# Exploring a minibinder against a plasmid maintenance system antidote protein

Target, the plasmid maintenance system antidote protein: MKYDINILKGIRPGIIIERDLHRLNLSQIDLARKIGEYPSRITEIIKGRRKLNIPLSLKLEQEMGYETGFLMTLQVFYEIRLVENRQQPTPDITKLSPSLFWDTKIEKIDWQRHKRAVIERVMAYGNAEEKAEIRRFYGDQQIEKYARPANSYRIAYRAKPKST

Starting minibinder: SEARERLRFLAELFAEAVAEGPDSEQRDRALEYLGLALEAGGGVEFARFALEAVRDVPSLRRRVADFVRESLDEFPREVAERVREILRRV

Predicted starting complex, target first:
């Protein structure tokens, strides 16, 4: 299989492996048997729960018909992106109630990408400590830019009223 | 072109993530692919490719459109306006 790496940068290798298995009508169990690996190891790679290493990637590349180094190159670009995302600053999550973010895990939020949604929710439903922390983190200019008067939040379809 | 092929591939992955369900894991993956497409400057083509990928499944097409609509603040203003017009037909 031939891929241009520039099309795939930032995509986890397991996504590509899974899609190509479907195209080949091969099961994860069949793949594991062909390369001498446990099926659970293949499943964990595909789901992103286990990191590829060079020995396993070489077996997969040879069996799946990828160019040598293809999967590890994808893995490297994906891991760089993960590190860059973790290096972004976060608010002090100990000051934020998890119930305010009932629809996701607070430690997994991308605070820059979802800035507007976070500001809208906290300014509408947060307590004084939570509002102060979000204002400290994003800065007053961003709060004024994205915060809406409380009455505009009657389109609260985006967030359930929190229990108090 | 290479850029267009990338945007189509990202849009297909996005639609697949939306199709897998509303779980936070699938939502995070969908937002990741959207983010990669926006970094490439391809928001309009991404939206068109995403709706094209699910054109034969009306309920999924509505879910994809809703997800993009909820994410319009991530788009540059002029791109968001054009994407909003695309979404009105869904």
């Amino acid at each position: 299989m031939k891929y241009d790496i520039n099309i795939l940068k930032g995509i986890r290798p397991g996504i590509i492996i899974e899609r190509d298995l479907h195209r080949l009508n091969l099961s994860q169990i069949d793949l594991a048997r062909k390369i001498g690996e446990y099926p659970s190891r293949i499943t964990e790679i595909i789901k992103g729960r286990r990191k590829l290493n060079i020995p396993l990637s070489l077996k997969l590349e040879q069996e799946m018909g990828y160019e040598t180094g293809f999967l590890m190159t994808l893995q490297v670009f994906y891991e760089i992106r993960l590190v860059e995302n973790r290096q972004q600053p976060t608010p002090d999550i100990t000051k934020l109630s998890p119930s305010l973010f009932w629809d996701t895990k607070i430690e997994k939020i991308d605070w820059q990408r979802h800035k507007r949604a976070v500001i809208e929710r906290v300014m509408a439903y947060g307590n004084a400590e939570e509002k102060a922390e979000i204002r400290r983190f994003y800065g007053d200019q961003q709060i004024e830019k994205y915060a809406r008067p409380a009455n505009s939040y009657r389109i609260a379809y985006r967030a359930k009223p929190k229990s108090t | 072109s290479e850029a267009r092929e990338r945007l189509r591939f990202l849009a297909e992955l996005f639609a697949e993530a939306v199709a897998e369900g509303p779980d936070s894991e699938q939502r995070d993956r969908a937002l990741e692919y959207l983010g990669l497409a926006l970094e490439a400057g391809g928001g309009v083509e991404f939206a068109r490719f995403a709706l094209e990928a699910v054109r034969d499944v009306p309920s999924l097409r509505r879910r994809v459109a809703d997800f993009v609509r909820e994410s319009l603040d991530e788009f540059p203003r002029e791109v968001a306006e054009r994407v909003r017009e695309i979404l009105r037909r869904v």

Every structure and outcome here is a computed prediction, and none rests on a binding measurement.

## E74F

The first candidate, E74F, leaves predicted binding essentially unchanged. In helix 4 of the binder, E74 rests against target R113. With the aromatic replacement, the binder shifts, F74 lies against target H114, and the backbone of binder F75 hydrogen-bonds to target R116. These contacts seem to be an even trade. The starting design remains the parent, meaning the best design so far, from which each candidate is made and against which it is judged.

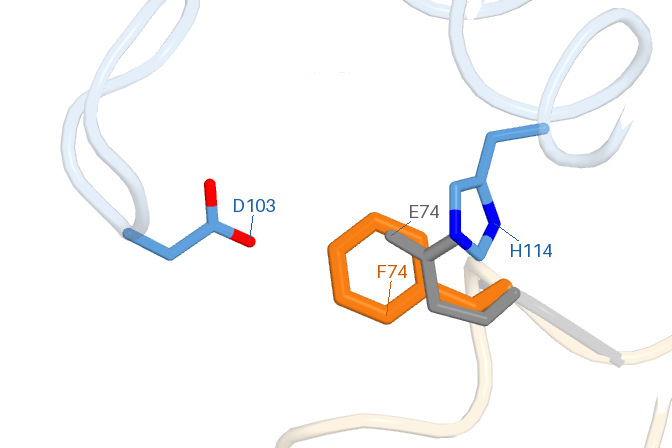
E74F near target D103 and H114, with the old binder laid onto the new pose, the old side chain gray, the new one orange and target residues blue. The close-ups each come from a single predicted structure, whose polar contacts are dashed; the text counts only contacts that most of the models share.

## R6G + L31M + E39V + E70N

This combination brings a large predicted loss and is set aside. No reliable complex emerges, so only the parent's contacts can guide us. Binder R6, in helix 1, leans on target I7 and hydrogen-bonds to the backbone of I7 and K9, which glycine has no side chain to reach. In helix 2, valine cannot keep E39's salt bridge to target R81. Binder L31 bonds to target R113 through its backbone, and E70 has no lasting contact. R6G and E39V are plausible causes, but neither is tested alone.

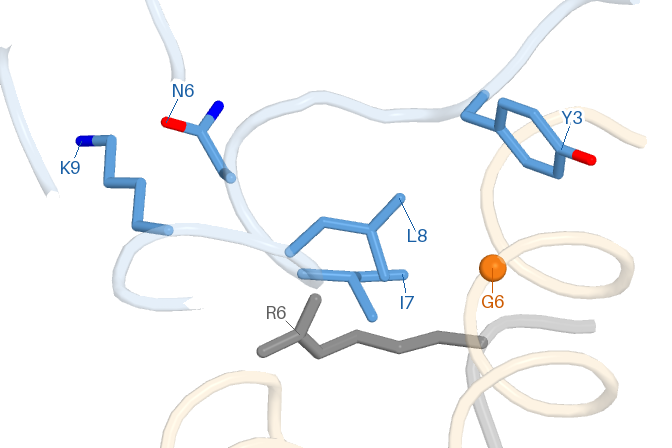
R6G beside target Y3, N6, I7, L8 and K9.

## E5D

Predicted binding holds level with E5D, and the parent stays. Both glutamate and the shorter aspartate at this helix 1 position sit against target I7, so the contact apparently does not need the extra length.

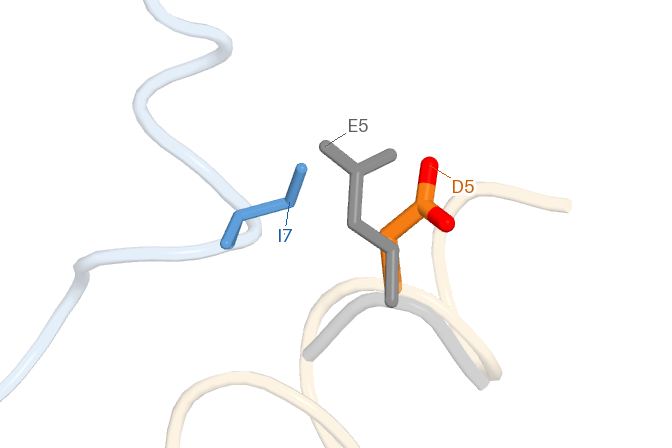
E5D beside target I7.

## L10Y + L13R + L31A + D73P

A large predicted loss follows these replacements, which are dropped. In the parent's helix 1, L10 covers target I11, and L13 covers target I11 and I15. Tyrosine adds bulk to this hydrophobic patch, and arginine adds charge. Binder L31A shrinks a residue whose backbone bonds to target R113, while D73P removes a salt bridge to target R116 and may distort helix 4. The model cannot place this binder with confidence, and the causes cannot be separated.

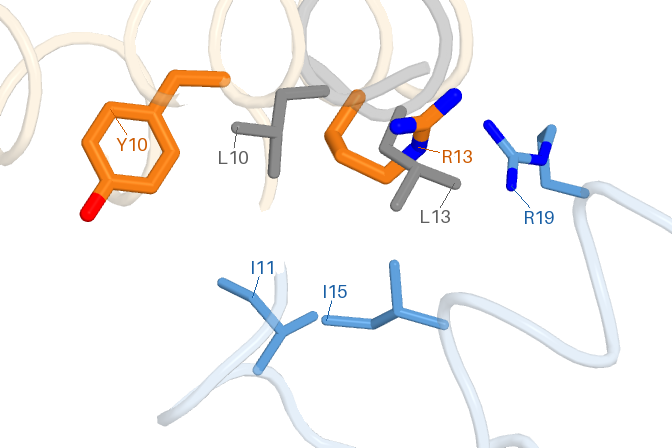
L13R and L10Y near target I11, I15 and R19.

## E2A + L10Y + Q26E + G35V

For this candidate the predicted loss is large, and the parent is retained. Alanine cannot reproduce the side-chain chemistry of binder E2, which hydrogen-bonds to target N6, although it does remove a negative charge near target D4. L10Y again enlarges the residue over target I11. In helix 2, Q26 has no persistent partner and G35 only grazes target R113. No dependable binding geometry is found. L10Y recurs from the previous candidate, which makes it suspect without establishing its role.

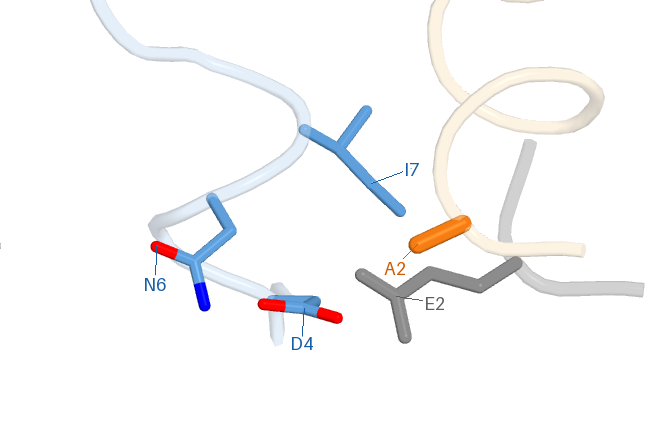
E2A near target D4, N6 and I7.

## E5S + L13A + Y33E + L36V

Together these give a large predicted loss, so none is kept. Three replacements shorten binder side chains that lie on the target: E5 on I7, L13 on I11 and I15, and L36 on R81. The other puts a charge at binder Y33, which brushes target I15. Thinner hydrophobic coverage could explain why no convincing complex forms.

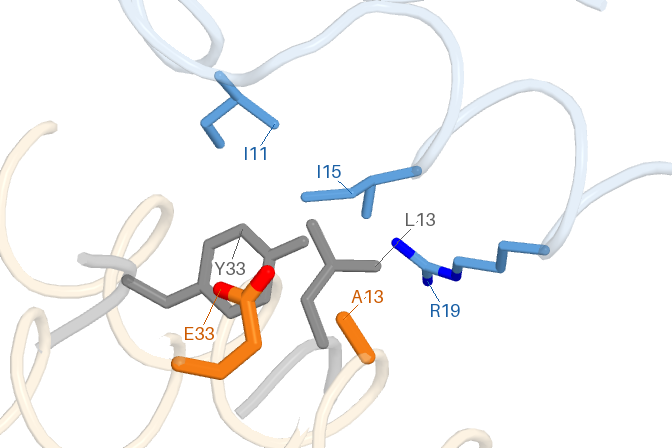
L13A and Y33E near target I11, I15 and R19.

## E2D

E2D produces a clear predicted loss and is not carried forward. Near the start of helix 1, E2 both touches and hydrogen-bonds to target N6. Aspartate gives up those interactions yet stays close to the like charge of target D4, so it seems to keep the cost without the benefit. The binder shifts and makes new contacts, from E25 to target K47, Y33 to target I15 and E74 to target H114, but these evidently do not compensate.

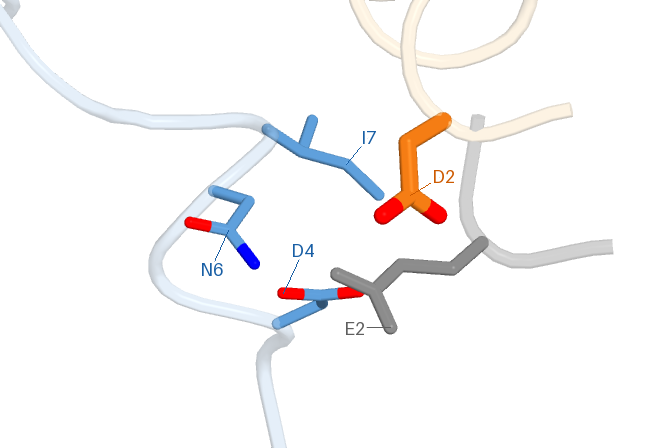
E2D near target D4, N6 and I7.

## L13Q

On its own, L13Q causes a large predicted loss, and leucine stays. The complex can no longer be modelled with confidence. Glutamine is close to leucine in size, but its polar amide would face target I11 and I15, whose side chains offer no hydrogen bonds. This suggests that the position needs hydrophobic packing, a reading that also fits the candidates containing L13R and L13A.

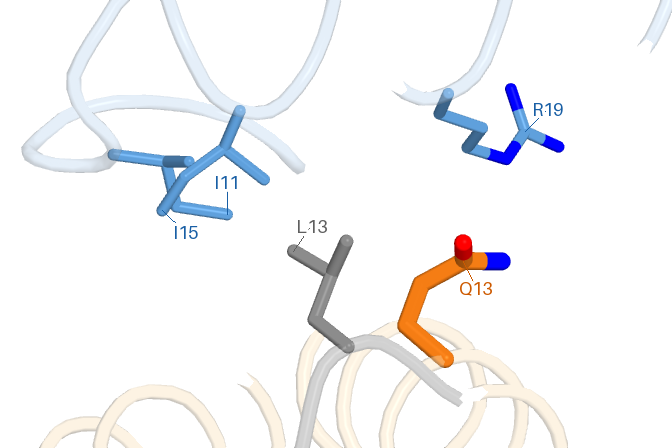
L13Q near target I11, I15 and R19.

## A3R + Y33M + E74F + R77Y

This set delivers a clear predicted gain and becomes the parent. The binder settles differently: F74 leaves target R113 for F101, D103, T104 and R121, and Y77 in helix 5 reaches target R154, where R77 had no regular contact. Aromatic rings can pack well against other rings and the flat ends of arginines. Binder R3 finds no steady partner, and M33 only skims target I15, as tyrosine did.

Elsewhere, binder E25 and R29 form salt bridges with target K47 and E18, respectively. Binder P76 meets target R116, while E2 loses its hydrogen bond to target N6. E74F alone was neutral, so the gain appears to need at least one of the other replacements.

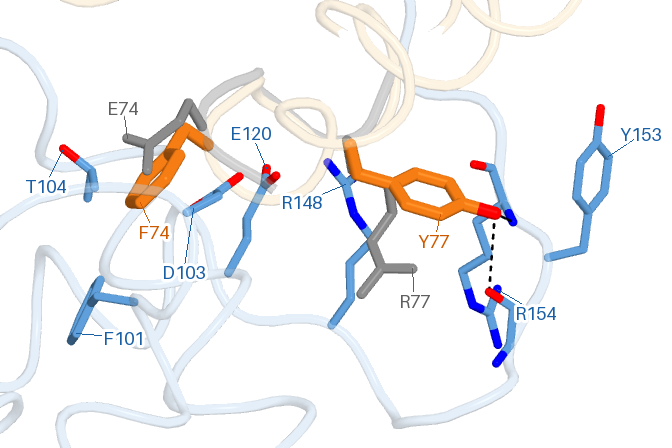
E74F and R77Y with target F101, D103, T104, E120, R148, S152, Y153 and R154, the old binder laid onto the new pose.

## L13R + F75L + Y77K + V79I

The result here is a large predicted loss, leaving the parent in place. With no trustworthy complex to inspect, the charge at binder position 13, over target I11 and I15, is a natural suspect given L13Q. Y77K also exchanges a ring on target R154 for a charge that could repel it. Binder F75, in a loop, only lightly touches target A117 and E120, and V79 has no stable contact.

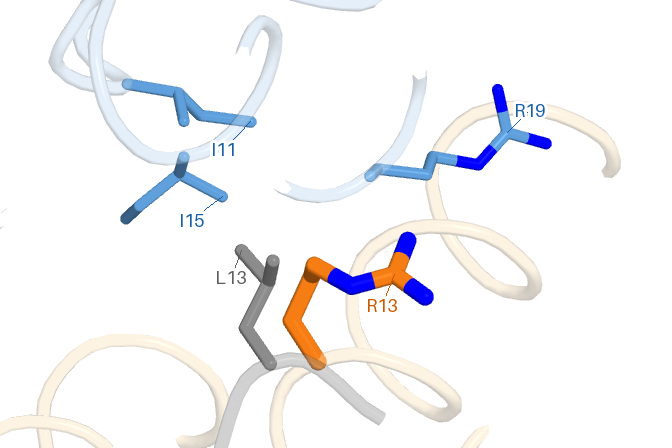
L13R near target I11, I15 and R19.

## E81W

E81W makes no appreciable predicted difference and is not adopted. Neither side chain at this helix 5 position engages the target consistently, although the binder moves and its P76 leaves target R116. A large hydrophobic residue probably adds little without a surface to cover.

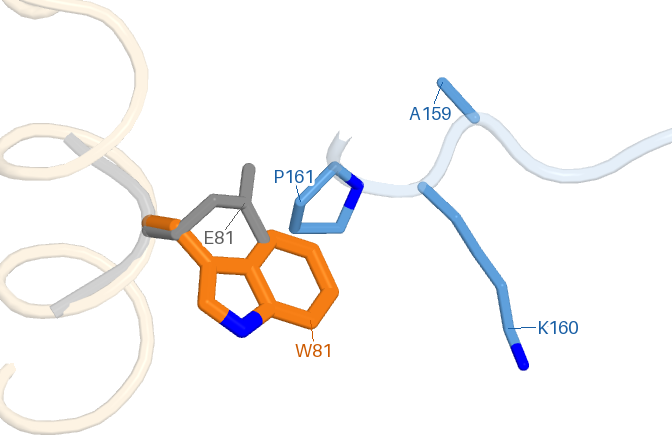
E81W with target A159, K160 and P161, the old binder laid onto the new pose.

## E5S

With E5S, the prediction is again neutral, and the parent keeps glutamate. Serine still touches target I7. Taken with E5D, this suggests that binder position 5 needs neither length nor charge, and that E5S was unlikely to drive the loss in its earlier combination.

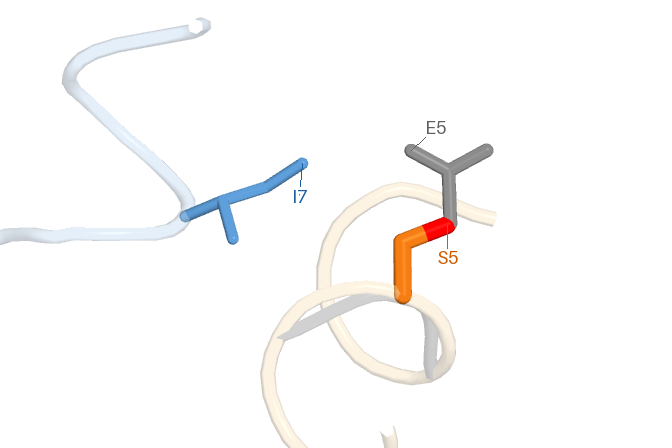
E5S beside target I7, with the old binder laid onto the new pose.

## G35D

A large predicted gain comes with G35D, making this candidate the parent. In helix 2, G35 scarcely reaches target H114, whereas D35 forms a salt bridge with target R113. Aspartate supplies a complementary charge where there was no side chain at all.

The binder also repositions: L31 packs against target R113, L36 meets target G10, and the backbone of L72 hydrogen-bonds to target R116, while P76 loses contact with that arginine. The gain belongs to this one replacement, though it probably reflects both the salt bridge and the altered fit.

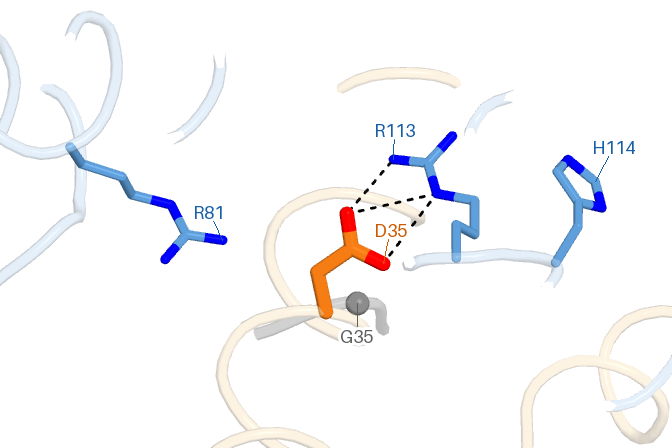
G35D near target R81, R113 and H114.

## E2M + E5Y + E39K + Y77F

These replacements add up to a large predicted loss and are discarded. Binder M2 and Y5 keep the contacts with target N6 and I7. E39K, however, turns a salt bridge with target R81 into a meeting of like charges, despite adding a hydrogen bond to target N85.

In the parent, binder Y77 now nestles against target R116, A147, R148 and P149, and its backbone bonds to that of Y146. F77 holds none of these contacts. As the binder shifts, L72 and F75 lose their backbone bonds to target R116, and P76 leaves target K145. New contacts from binder L13, D35 and L36 to target R19, R81 and I11, respectively, do not make up for this. Either the charge reversal or the missing hydroxyl could contribute.

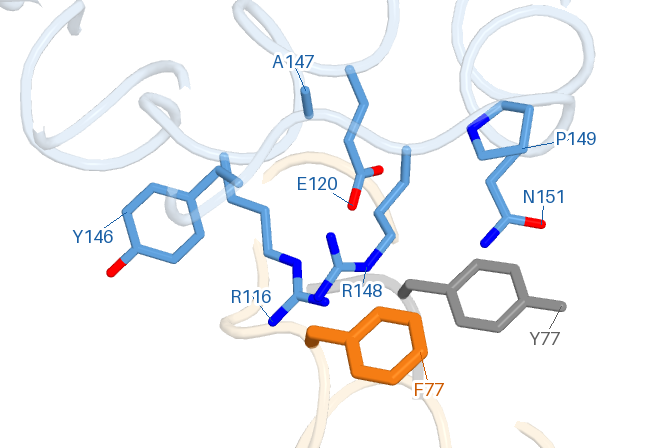
Y77F with target R116, E120, Y146, A147, R148, P149 and N151.

## F9R + D73S + F75L + Y77K

This candidate shows a large predicted loss, and the parent stands. Binder F9, in helix 1, sits among target Y3, I7, L8, I11, I16 and R19, so arginine would put a charge in a mostly hydrophobic pocket. Y77K brings another positive charge toward target R116 and R148. Binder D73 makes only glancing contact, and F75 bonds to target R116 through its backbone. The new charges seem the likelier causes, though no credible complex is available to check.

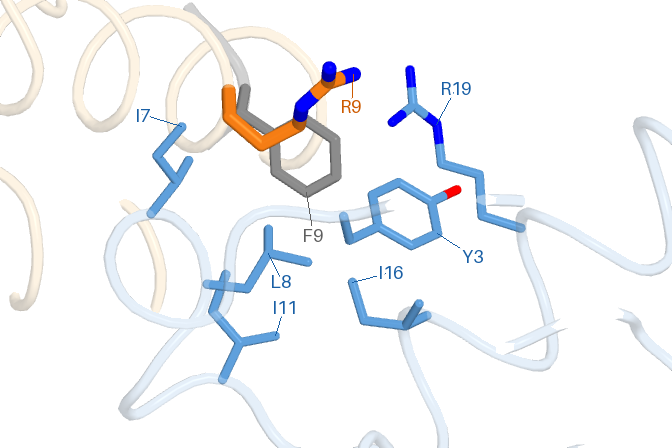
F9R among target Y3, I7, L8, I11, I16 and R19.

## R6I + R29N + F74Y + Y77M

The predicted loss from this group is large, and it is not taken up. Isoleucine cannot make binder R6's hydrogen bonds to the target backbone at I7 and K9. R29N removes the charge that pairs with target E18, though also its repulsion from target R12. F74Y adds a hydroxyl to the ring now lying on target R113 and H114, and Y77M removes the ring beside target P149. The binder's placement becomes uncertain, and no single replacement can be blamed.

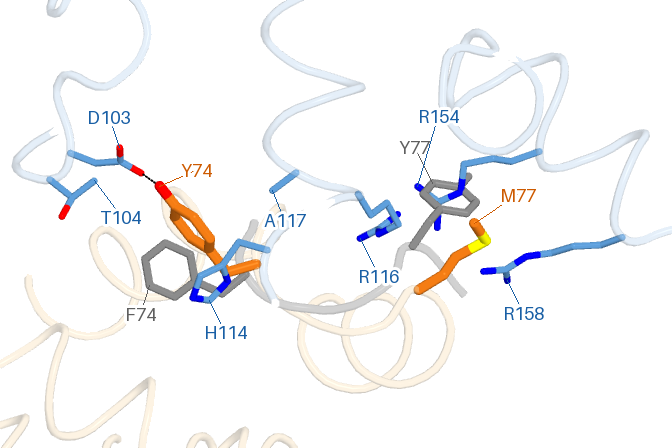
Y77M and F74Y with target D103, T104, H114, R116, A117, R154 and R158.

## The resulting design

The best design carries A3R + Y33M + G35D + E74F + R77Y. It shows a large predicted gain over the start, with a confidently modelled interface.

Its sequence: SERRERLRFLAELFAEAVAEGPDSEQRDRALEMLDLALEAGGGVEFARFALEAVRDVPSLRRRVADFVRESLDFFPYEVAERVREILRRV

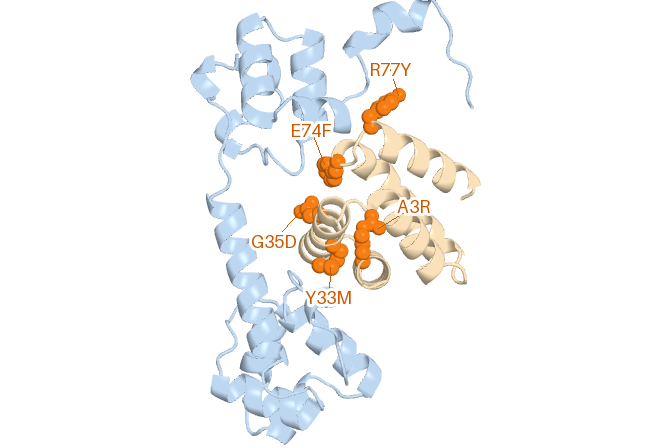
The whole final complex, with the target pale blue, the binder pale orange and side chains that differ from the start as orange spheres.

## What this target wants from a binder

The predictions favor a hydrophobic face on binder helix 1, with F9, L10 and L13 covering the target patch around I7, I11 and I15. The evidence is most direct at position 13, where a polar replacement alone brings a large predicted loss.

Around that patch, they favor complementary charges. An acid at binder position 35, paired with target R113, is the best-supported addition. The modelled interface also pairs binder E12 and E16 with target R19, E25 with K47, E39 with R81, and R29 with E18, while binder R6 bonds to the target backbone. None of these other residues is tested alone.

Aromatic residues at binder positions 74 and 77 appear to suit target R113 and H114 and the surface around R116 and P149, though their support comes from combined replacements. Position 5 tolerates smaller polar side chains, and tryptophan at 81 offers no predicted benefit. The predictions argue against shortening E2 to aspartate, putting polar or charged groups on the hydrophobic face and, more tentatively, placing positive charges opposite the target's arginines.